Researcher: The target is an SCP domain-containing protein from Actinomycetes: MNSQRSKAGCRAVRANSALQTAAQRHSADMAAKDYFSHTSKDGRTFADRIRAAGYRGSTIGENIAAGQSTASAVMRSWMASSGHRANILNCSFTALGVGHATGGSYGHYWTQDFGG

The starting antibody Fv, numbered sequentially along each chain, is: VH: EVQLLESGGGLVQPGGSLRLSCAASGFTVSSDLMSWVRQAPGKGLEWVSSISKEDGKTYYADSVKGRFTISRDNSKNTLYLQMNSLRAEDTAVYYCARYVLSFGSPPSNTDVWGQGTTVTVSS VL: QAVLTQPASLSASPGASASLTCTLRSGISVGDRIIYWYQQKPGSPPQYLLRYNDDSHKQQGSGVPSRFSGSKDASANAGILLISGLQSEDEADYYCMILRKSRDVFGGGTKLTVL

In silico complex, binder last:
């Protein structure tokens, strides 16, 4: 992650406990309830989830993925997608949380939540 | 280029056995969900069996459970379907298929099917 | 009851559009699933066209023209394959598919005739 951001001229992101909590909860929810979406089944957006976990920044972003069994595989997939790569390379972000859960129809569910 | 090539089909009597092979190139068979899908003459597509990515869990349609076994050999980059106790209703073209869940640009992120291999079960 | 239901046939004129539906059984929400689409011509294996989950999670198959597109109709609980600017070579069988816990679930297929 931060290697790719450095090549783009961005500061490194730092782990954030609120973003980590939000990302992990969403991955677990997608796996347990067997869906794949930025919107939770109860209607909450990723912004709602991030706020509920205690993150107060207004600059936020989210990437999700399903199926990849390793962090390196999911990073390759996100970097190959222009929309997902744009979040990773957004220099306005300073904070990151990552979630991973197993289960569901696709086996693995990943969430990156960004904050700035 | 991602490609799949099936082989091993043929004519067999009821109760007989066959082993189908699916040679993969352009990707590693353990990196994606792999399935066998069959199509009886004049009929639609019917899922037969799947093997999941890295954990290697196997899944079977009710019609083939206990008779068919899916496997893979990563050193040969090949998927297999061992078919035992064959019945007339197993007569079909058998395809192997790769499904990709990521949304990046092709060709590495494209689903692919083989050309199929024909199995005929007749006395 | 079938998990995925497709109309058996559909016809449309060259240059027109065809909208092919793939309706999920009650109890399975289209919003929860990536919808895969395949084209099959007589004597040939199925060919991957595209997959669609939402506008941020979709992928067009290699070499598949942009006139093929996917969408979802939540009120009908259906996946949609839209083919615009129909050409005679678009005459084929079209299958939708979803993955359920590593199992492929196919629709019955739609035969598209271009007249």
């Amino acid at each position: 992650m931060n290697s790719q951001r450095s090549k783009a001229g961005c500061r490194a992101v730092r782990a954030n406990s609120a973003l980590q909590t939000a990302a992990q909860r969403h991955s677990a929810d997608m796996a347990a309830k067997d869906y794949f979406s930025h919107t939770s089944k109860d209607g909450r957006t990723f912004a709602d989830r991030i706020r509920a976990a205690g993150y107060r920044g207004s600059t936020i972003g989210e990437n999700i993925a399903a199926g990849q069994s390793t962090a390196s595989a999911v990073m390759r997939s996100w970097m190959a997608s222009s929309g997902h790569r744009a979040n990773i390379l957004n220099c306005s972000f300073t904070a990151l949380g990552v979630g991973h859960a197993t289960g569901g129809s696709y086996g693995h569910y990943w969430t990156q939540d960004f904050g700035g | 280029e991602v490609q799949l090539l099936e082989s091993g089909g043929g004519l067999v009597q009821p109760g007989g056995s066959l082993r189908l092979s699916c040679a993969a190139s352009g990707f590693t068979v353990s990196s994606d969900l792999m399935s066998w899908v069959r199509q009886a003459p004049g009929k639609g597509l019917e899922w037969v069996s799947s093997i999941s990515k890295e954990d290697g869990k196997t899944y079977y349609a009710d019609s083939v459970k206990g008779r068919f076994t899916i496997s893979r050999d990563n050193s040969k980059n090949t998927l297999y379907l061992q078919m035992n106790s064959l019945r007339a209703e197993d007569t079909a073209v058998y395809y192997c298929a790769r499904y990709v869940l990521s949304f990046g640009s092709p060709p590495s992120n494209t689903d692919v099917w083989g050309q199929g291999t024909t199995v005929t079960v007749s006395s | 009851q079938a998990v995925l239901t497709q109309p058996a046939s559909l016809s449309a004129s060259p240059g027109a559009s065809a909208s092919l539906t793939c309706t999920l059984r009650s109890g399975i929400s289209v919003g929860d699933r990536i919808i895969y689409w395949y084209q099959q011509k007589p004597g040939s294996p199925p060919q991957y066209l595209l997959r669609y989950n939402d506008d941020s999670h979709k992928q067009q198959g290699s070499g598949v023209p942009s006139r093929f597109s996917g969408s979802k109709d939540a009120s009908a609980n259906a996946g949609i394959l839209l083919i615009s600017g129909l050409q005679s070579e678009d005459e084929a069988d079209y299958y939708c598919m979803i993955l359920r816990k590593s199992r492929d679930v196919f629709g019955g297929g739609t035969k598209l005739t271009v007249l």

Modeller: Every structure and binding outcome here comes from computation rather than experiment.

Researcher: With H: and L: marking the binder's heavy and light chains, and target residues unprefixed, true or false: H:E54→S/H:S102→R makes a weaker binder.

Modeller: True, it is predicted to be weaker. In CDR-H2, H:E54 rests against S69 and hydrogen-bonds to it, whereas serine only grazes H108. In CDR-H3, arginine makes fuller contact with Q68, and elsewhere L:R33 gains a hydrogen bond to S105. Losing S69 may outweigh these gains, but neither edit is isolated. The starting design remains the current lead.

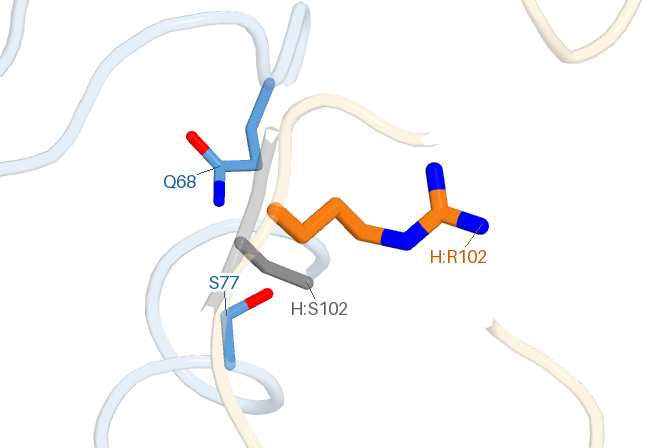
H:S102→R beside Q68 and S77, with the old side chain gray, the new one orange and target residues blue. Dashes in these pictures mark polar contacts in a single prediction; the discussion ignores those that don't recur across predictions.

Researcher: Could H:S108→K give the binder a tighter hold?

Modeller: No, the predicted hold is looser, so the edit is dropped. Neither residue at this CDR-H3 position touches the target steadily, leaving the loss unexplained.

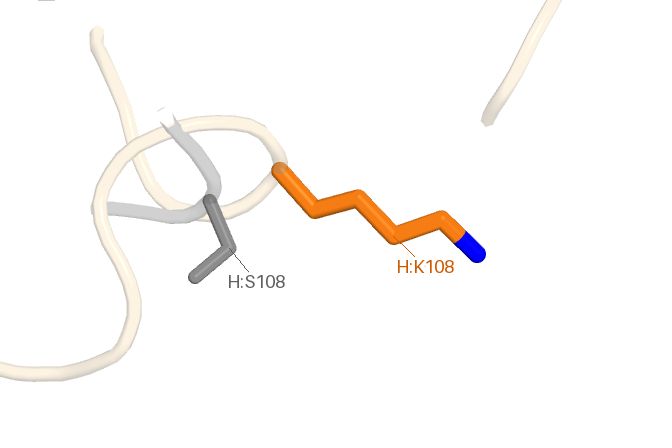
H:S108→K, with no target residue close enough to be drawn.

Researcher: Is L:L99→W a favourable change for binding?

Modeller: No, it is modelled as unfavourable. The CDR-L3 leucine brushes S105 and Y106, while tryptophan presses against Y106. The added contact does not pay off, perhaps because the large ring is hard to accommodate. Leucine stays.

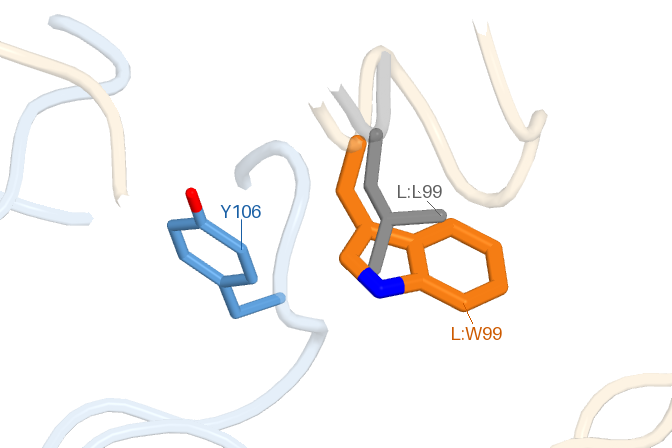
L:L99→W beside target Y106.

Researcher: Assess whether H:F103→V/L:I34→P damages binding.

Modeller: It doesn't; predicted binding improves, and this variant becomes the current lead. The CDR-H3 phenylalanine touches F36, whereas valine meets F36, A66 and Y106 and forms a backbone-to-backbone hydrogen bond with A66. A smaller side chain may let the loop settle closer.

In CDR-L1, proline keeps isoleucine's contact with Y106 but loses the backbone hydrogen bond to it. Elsewhere, L:Y36 bonds to Y106, H:S102 meets Q68, and the backbone of L:D32 replaces L:N53 in bonding to the F36 backbone. Neither edit can take sole credit.

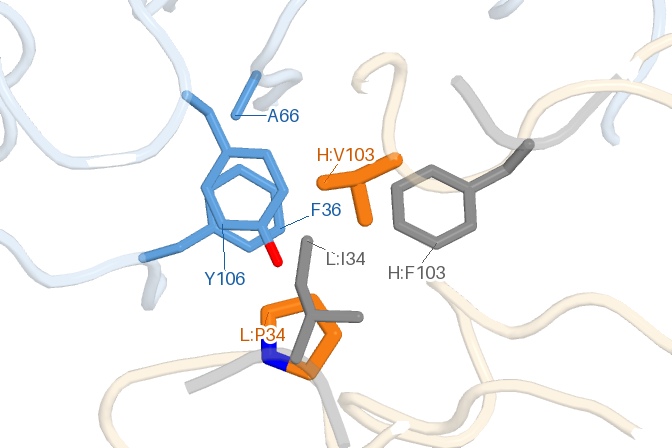
H:F103→V/L:I34→P near target F36, A66 and Y106, with the old binder laid onto the new pose.

Researcher: True or false: H:V103→F/L:D32→G weakens binding.

Modeller: True, computed binding is far weaker. Phenylalanine keeps F36 and Y106 and bonds to Q68 through its backbone, but gives up A66. Glycine in CDR-L1 preserves the backbone bond with F36 while losing aspartate's contact with Y35 and salt bridge to K41. L:N53 regains its bond to F36. Either edit could drive the decline, and neither is kept.

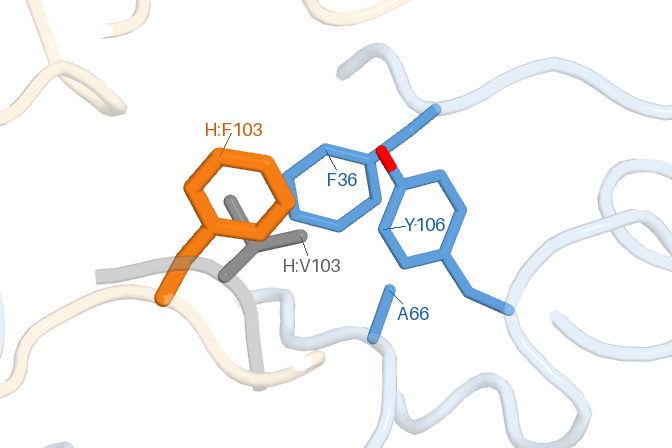
H:V103→F among target F36, A66 and Y106.

Researcher: Could L:N53→Y tighten the hold?

Modeller: No, a much looser hold is predicted. Both residues lie against F36 from CDR-L2, and tyrosine adds a hydrogen bond to its backbone. However, L:R33 loses its salt bridge with D34, and L:H57 no longer nestles against I64. The extra bulk may push neighbouring contacts out of place, so asparagine stays.

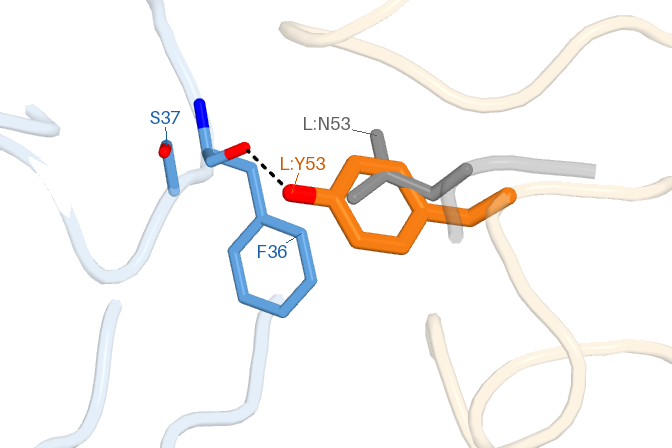
L:N53→Y beside target F36 and S37.

Researcher: Is H:V103→L/L:G31→L favourable?

Modeller: It is predicted to be neutral, and the current lead stands. Leucine at H:103 preserves valine's contacts, including the A66 backbone bond, and adds a bond from its backbone to Q68. At L:31 in CDR-L1, both residues only skim F36 and S37. This suggests that H:103 accepts either aliphatic side chain.

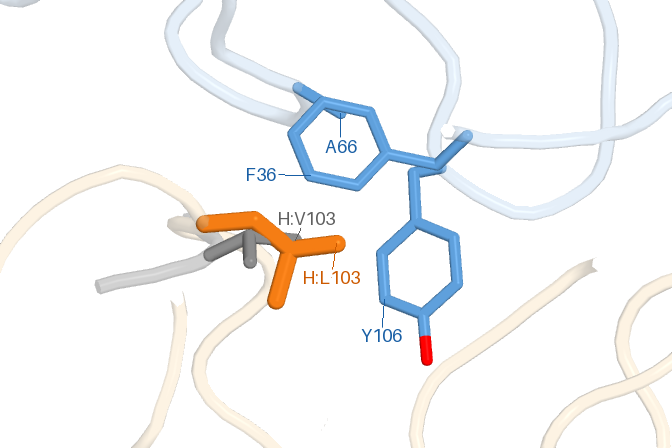
H:V103→L among target F36, A66 and Y106.

Researcher: Assess whether H:S102→Q harms binding.

Modeller: It doesn't; modelled binding is stable. Serine and glutamine both sit against Q68, and the longer polar side chain finds no new hydrogen bond. The current lead keeps serine.

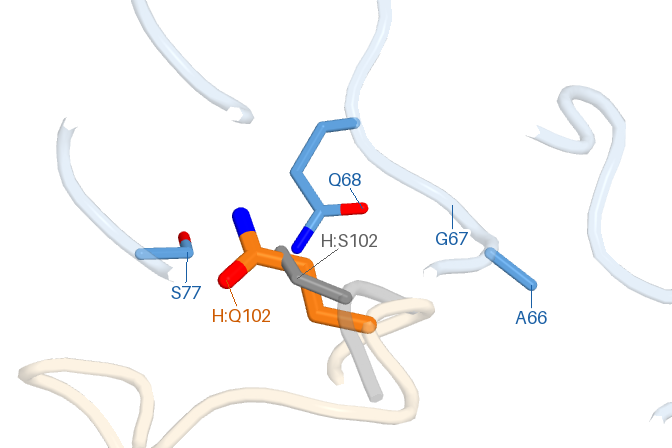
H:S102→Q near target A66, G67, Q68 and S77.

Researcher: True or false: L:S56→D makes a weaker binder.

Modeller: False, it is predicted to be stronger and becomes the current lead. The CDR-L2 serine lightly touches S81 and H84, and aspartate adds only a glancing contact with G83. So small a difference does not explain the gain.

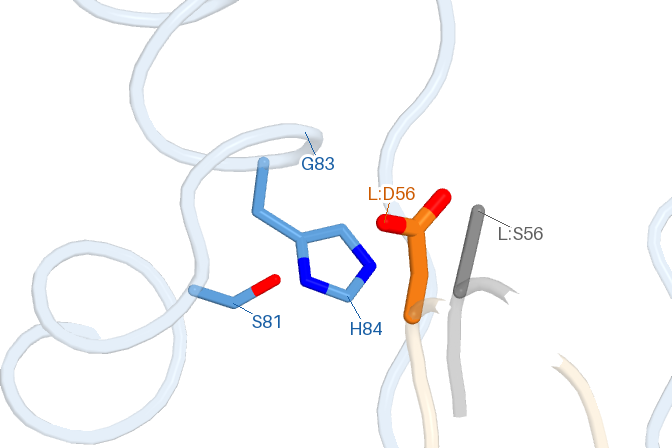
L:S56→D near target S81, G83 and H84.

Researcher: Could L:R100→E give a firmer hold?

Modeller: No, the computed hold loosens, and arginine stays. In CDR-L3 it brushes D34 and S105, while glutamate brushes only S105. The backbone bonds from L:K101 to D34 and from L:S102 to S105 disappear, as does the contact between H:E54 and H108, although L:R33 gains a bond to S105. A negative charge near acidic D34 may unsettle the loop.

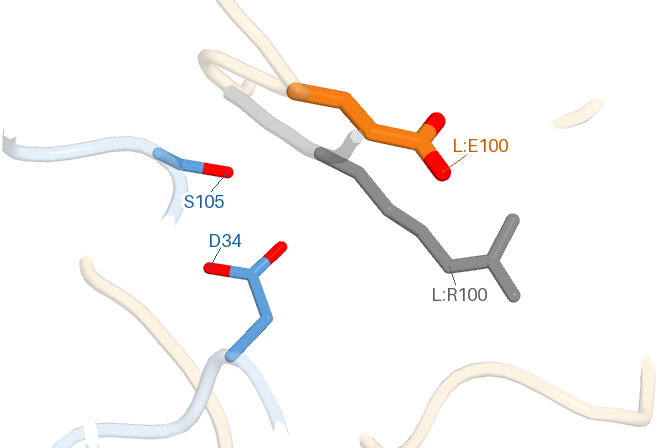
L:R100→E near target D34 and S105.

Researcher: Would you call H:G104→F favourable for binding?

Modeller: Yes, the prediction is favourable, and this variant becomes the current lead. Glycine in CDR-H3 hardly reaches S77. Phenylalanine fits against A65 and the helical residues S77, W78 and H84, while its backbone bonds to Q68. L:R33 also gains a bond to S105. Burying the ring plausibly outweighs the losses: H:S102's contact with Q68, and the backbone bonds from L:K101 to D34 and from L:S102 to S105.

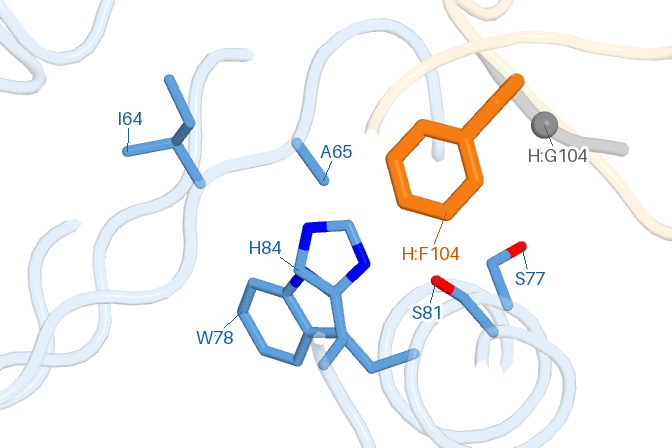
H:G104→F among target I64, A65, S77, W78, S81 and H84.

Researcher: Assess whether L:H57→L damages binding.

Modeller: It does; predicted binding suffers greatly. This CDR-L2 histidine contacts F36, I64 and H84, hydrogen-bonding to H84 and the I64 backbone. Leucine still touches F36 and H84, but its side chain cannot make those bonds, a likely cause of the decline. H:F104 also loses its Q68 bond, and L:R33 loses its S105 bond and nears the similarly charged K41. New contacts between H:S102 and Q68 do not rescue the variant. Histidine stays.

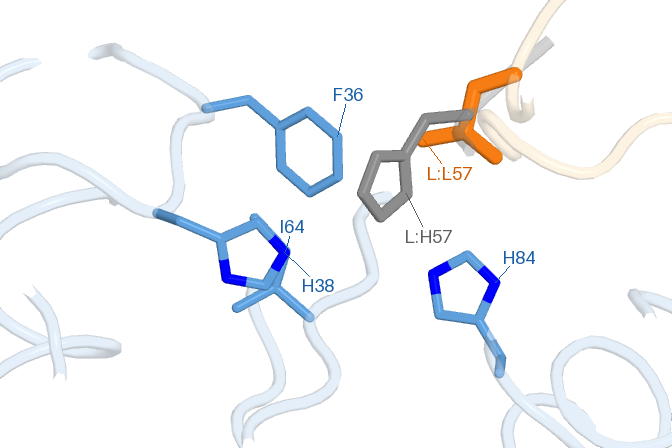
L:H57→L among target F36, H38, I64 and H84.

Researcher: True or false: L:R33→Q/L:Y36→G weakens binding.

Modeller: True, weaker binding is expected, so neither edit is kept. Arginine forms a salt bridge with D34 and hydrogen bonds to its backbone and to S105, while tyrosine bonds to Y106. Neither replacement holds a lasting contact. These polar CDR-L1 links appear useful, though their separate contributions are unknown.

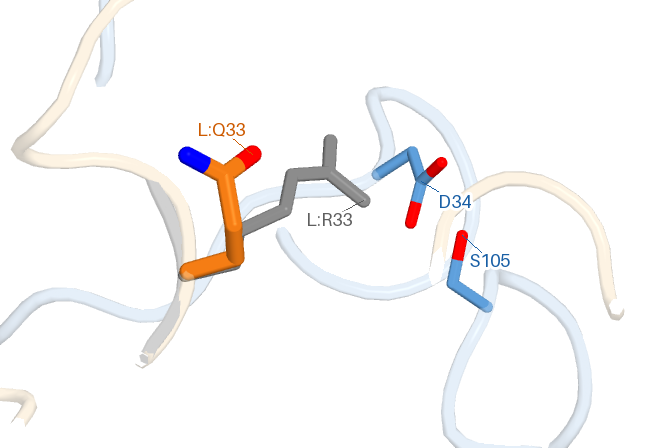
L:R33→Q near target D34 and S105.

Researcher: Could H:F104→H strengthen the hold?

Modeller: No, the modelled hold is looser. Histidine retains only S77, losing A65, W78, H84 and the backbone bond to Q68. This patch seems to prefer the larger, more hydrophobic ring, and phenylalanine stays.

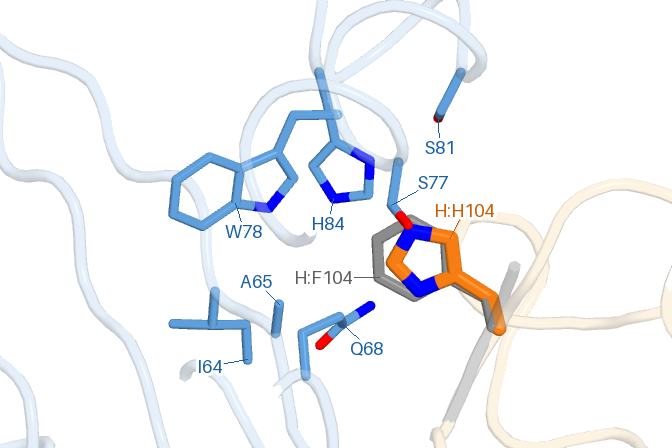
H:F104→H near target A65, Q68, S77, W78 and H84.

Researcher: Is L:D56→L a favourable change?

Modeller: It is neither favourable nor harmful in the prediction, so aspartate stays. Both residues graze S81 and H84; leucine also grazes G83, and H:P106 comes against S77. Since an uncharged residue does about as well, aspartate's earlier gain probably does not depend on its charge.

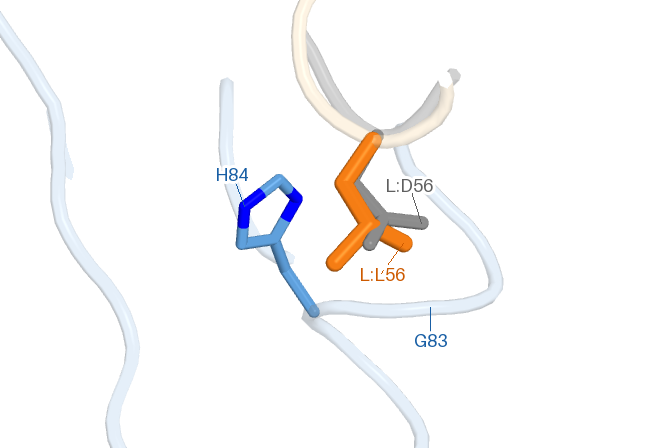
L:D56→L near target G83 and H84.

Researcher: Assess whether H:L101→N/L:L99→A hurts binding.

Modeller: It does; computed binding suffers, and both leucines stay. These CDR-H3 and CDR-L3 positions touch Y106 before and after, and H:P106 gains contact with S77, so no vanished contact explains the result. Asparagine and alanine may offer the tyrosine less hydrophobic surface, but their effects cannot be separated.

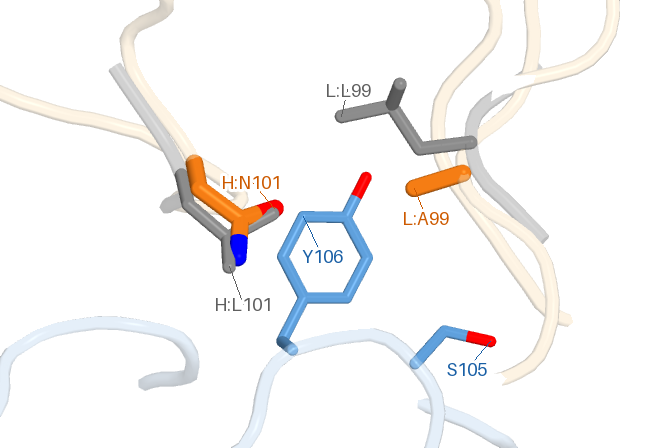
H:L101→N/L:L99→A near target S105 and Y106.

Researcher: Which design is best overall?

Modeller: The one carrying H:F103→V/H:G104→F/L:I34→P/L:S56→D. It is predicted to bind far better than the start, with a confidently modelled interface. Its sequence is: VH: EVQLLESGGGLVQPGGSLRLSCAASGFTVSSDLMSWVRQAPGKGLEWVSSISKEDGKTYYADSVKGRFTISRDNSKNTLYLQMNSLRAEDTAVYYCARYVLSVFSPPSNTDVWGQGTTVTVSS VL: QAVLTQPASLSASPGASASLTCTLRSGISVGDRPIYWYQQKPGSPPQYLLRYNDDDHKQQGSGVPSRFSGSKDASANAGILLISGLQSEDEADYYCMILRKSRDVFGGGTKLTVL

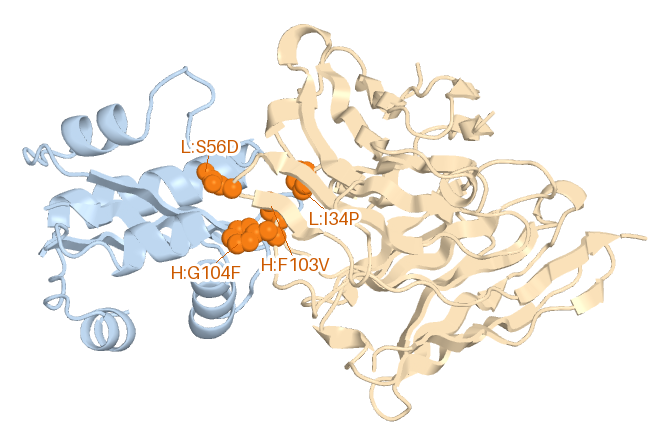
The whole final complex, with the target pale blue, the binder pale orange and side chains that differ from the start as orange spheres.

Researcher: What does this target want from a binder?

Modeller: The predictions favour a hydrophobic CDR-H3 that also bonds through its backbone. That means phenylalanine at H:104 against A65, S77, W78 and H84, and valine or leucine at H:103 beside F36 and A66, although the evidence for H:103 comes from paired edits. Around Y106, they favour a design with leucines at H:101 and L:99, proline at L:34 and a hydrogen-bonding tyrosine at L:36.

They also favour specific polar partners on the light chain: histidine at L:57 for I64 and H84, a compact asparagine at L:53 beside F36 and, judging from paired edits, aspartate at L:32 for K41 and arginine at L:33 for D34. At L:56, aspartate is preferred to serine, and leucine does about as well as aspartate.

The predictions disfavour bulky aromatics at L:53 or L:99, glutamate at L:100, lysine at H:108, histidine at H:104 and stripping away the light chain's polar links. A new contact is best weighed against whatever the rest of the interface loses.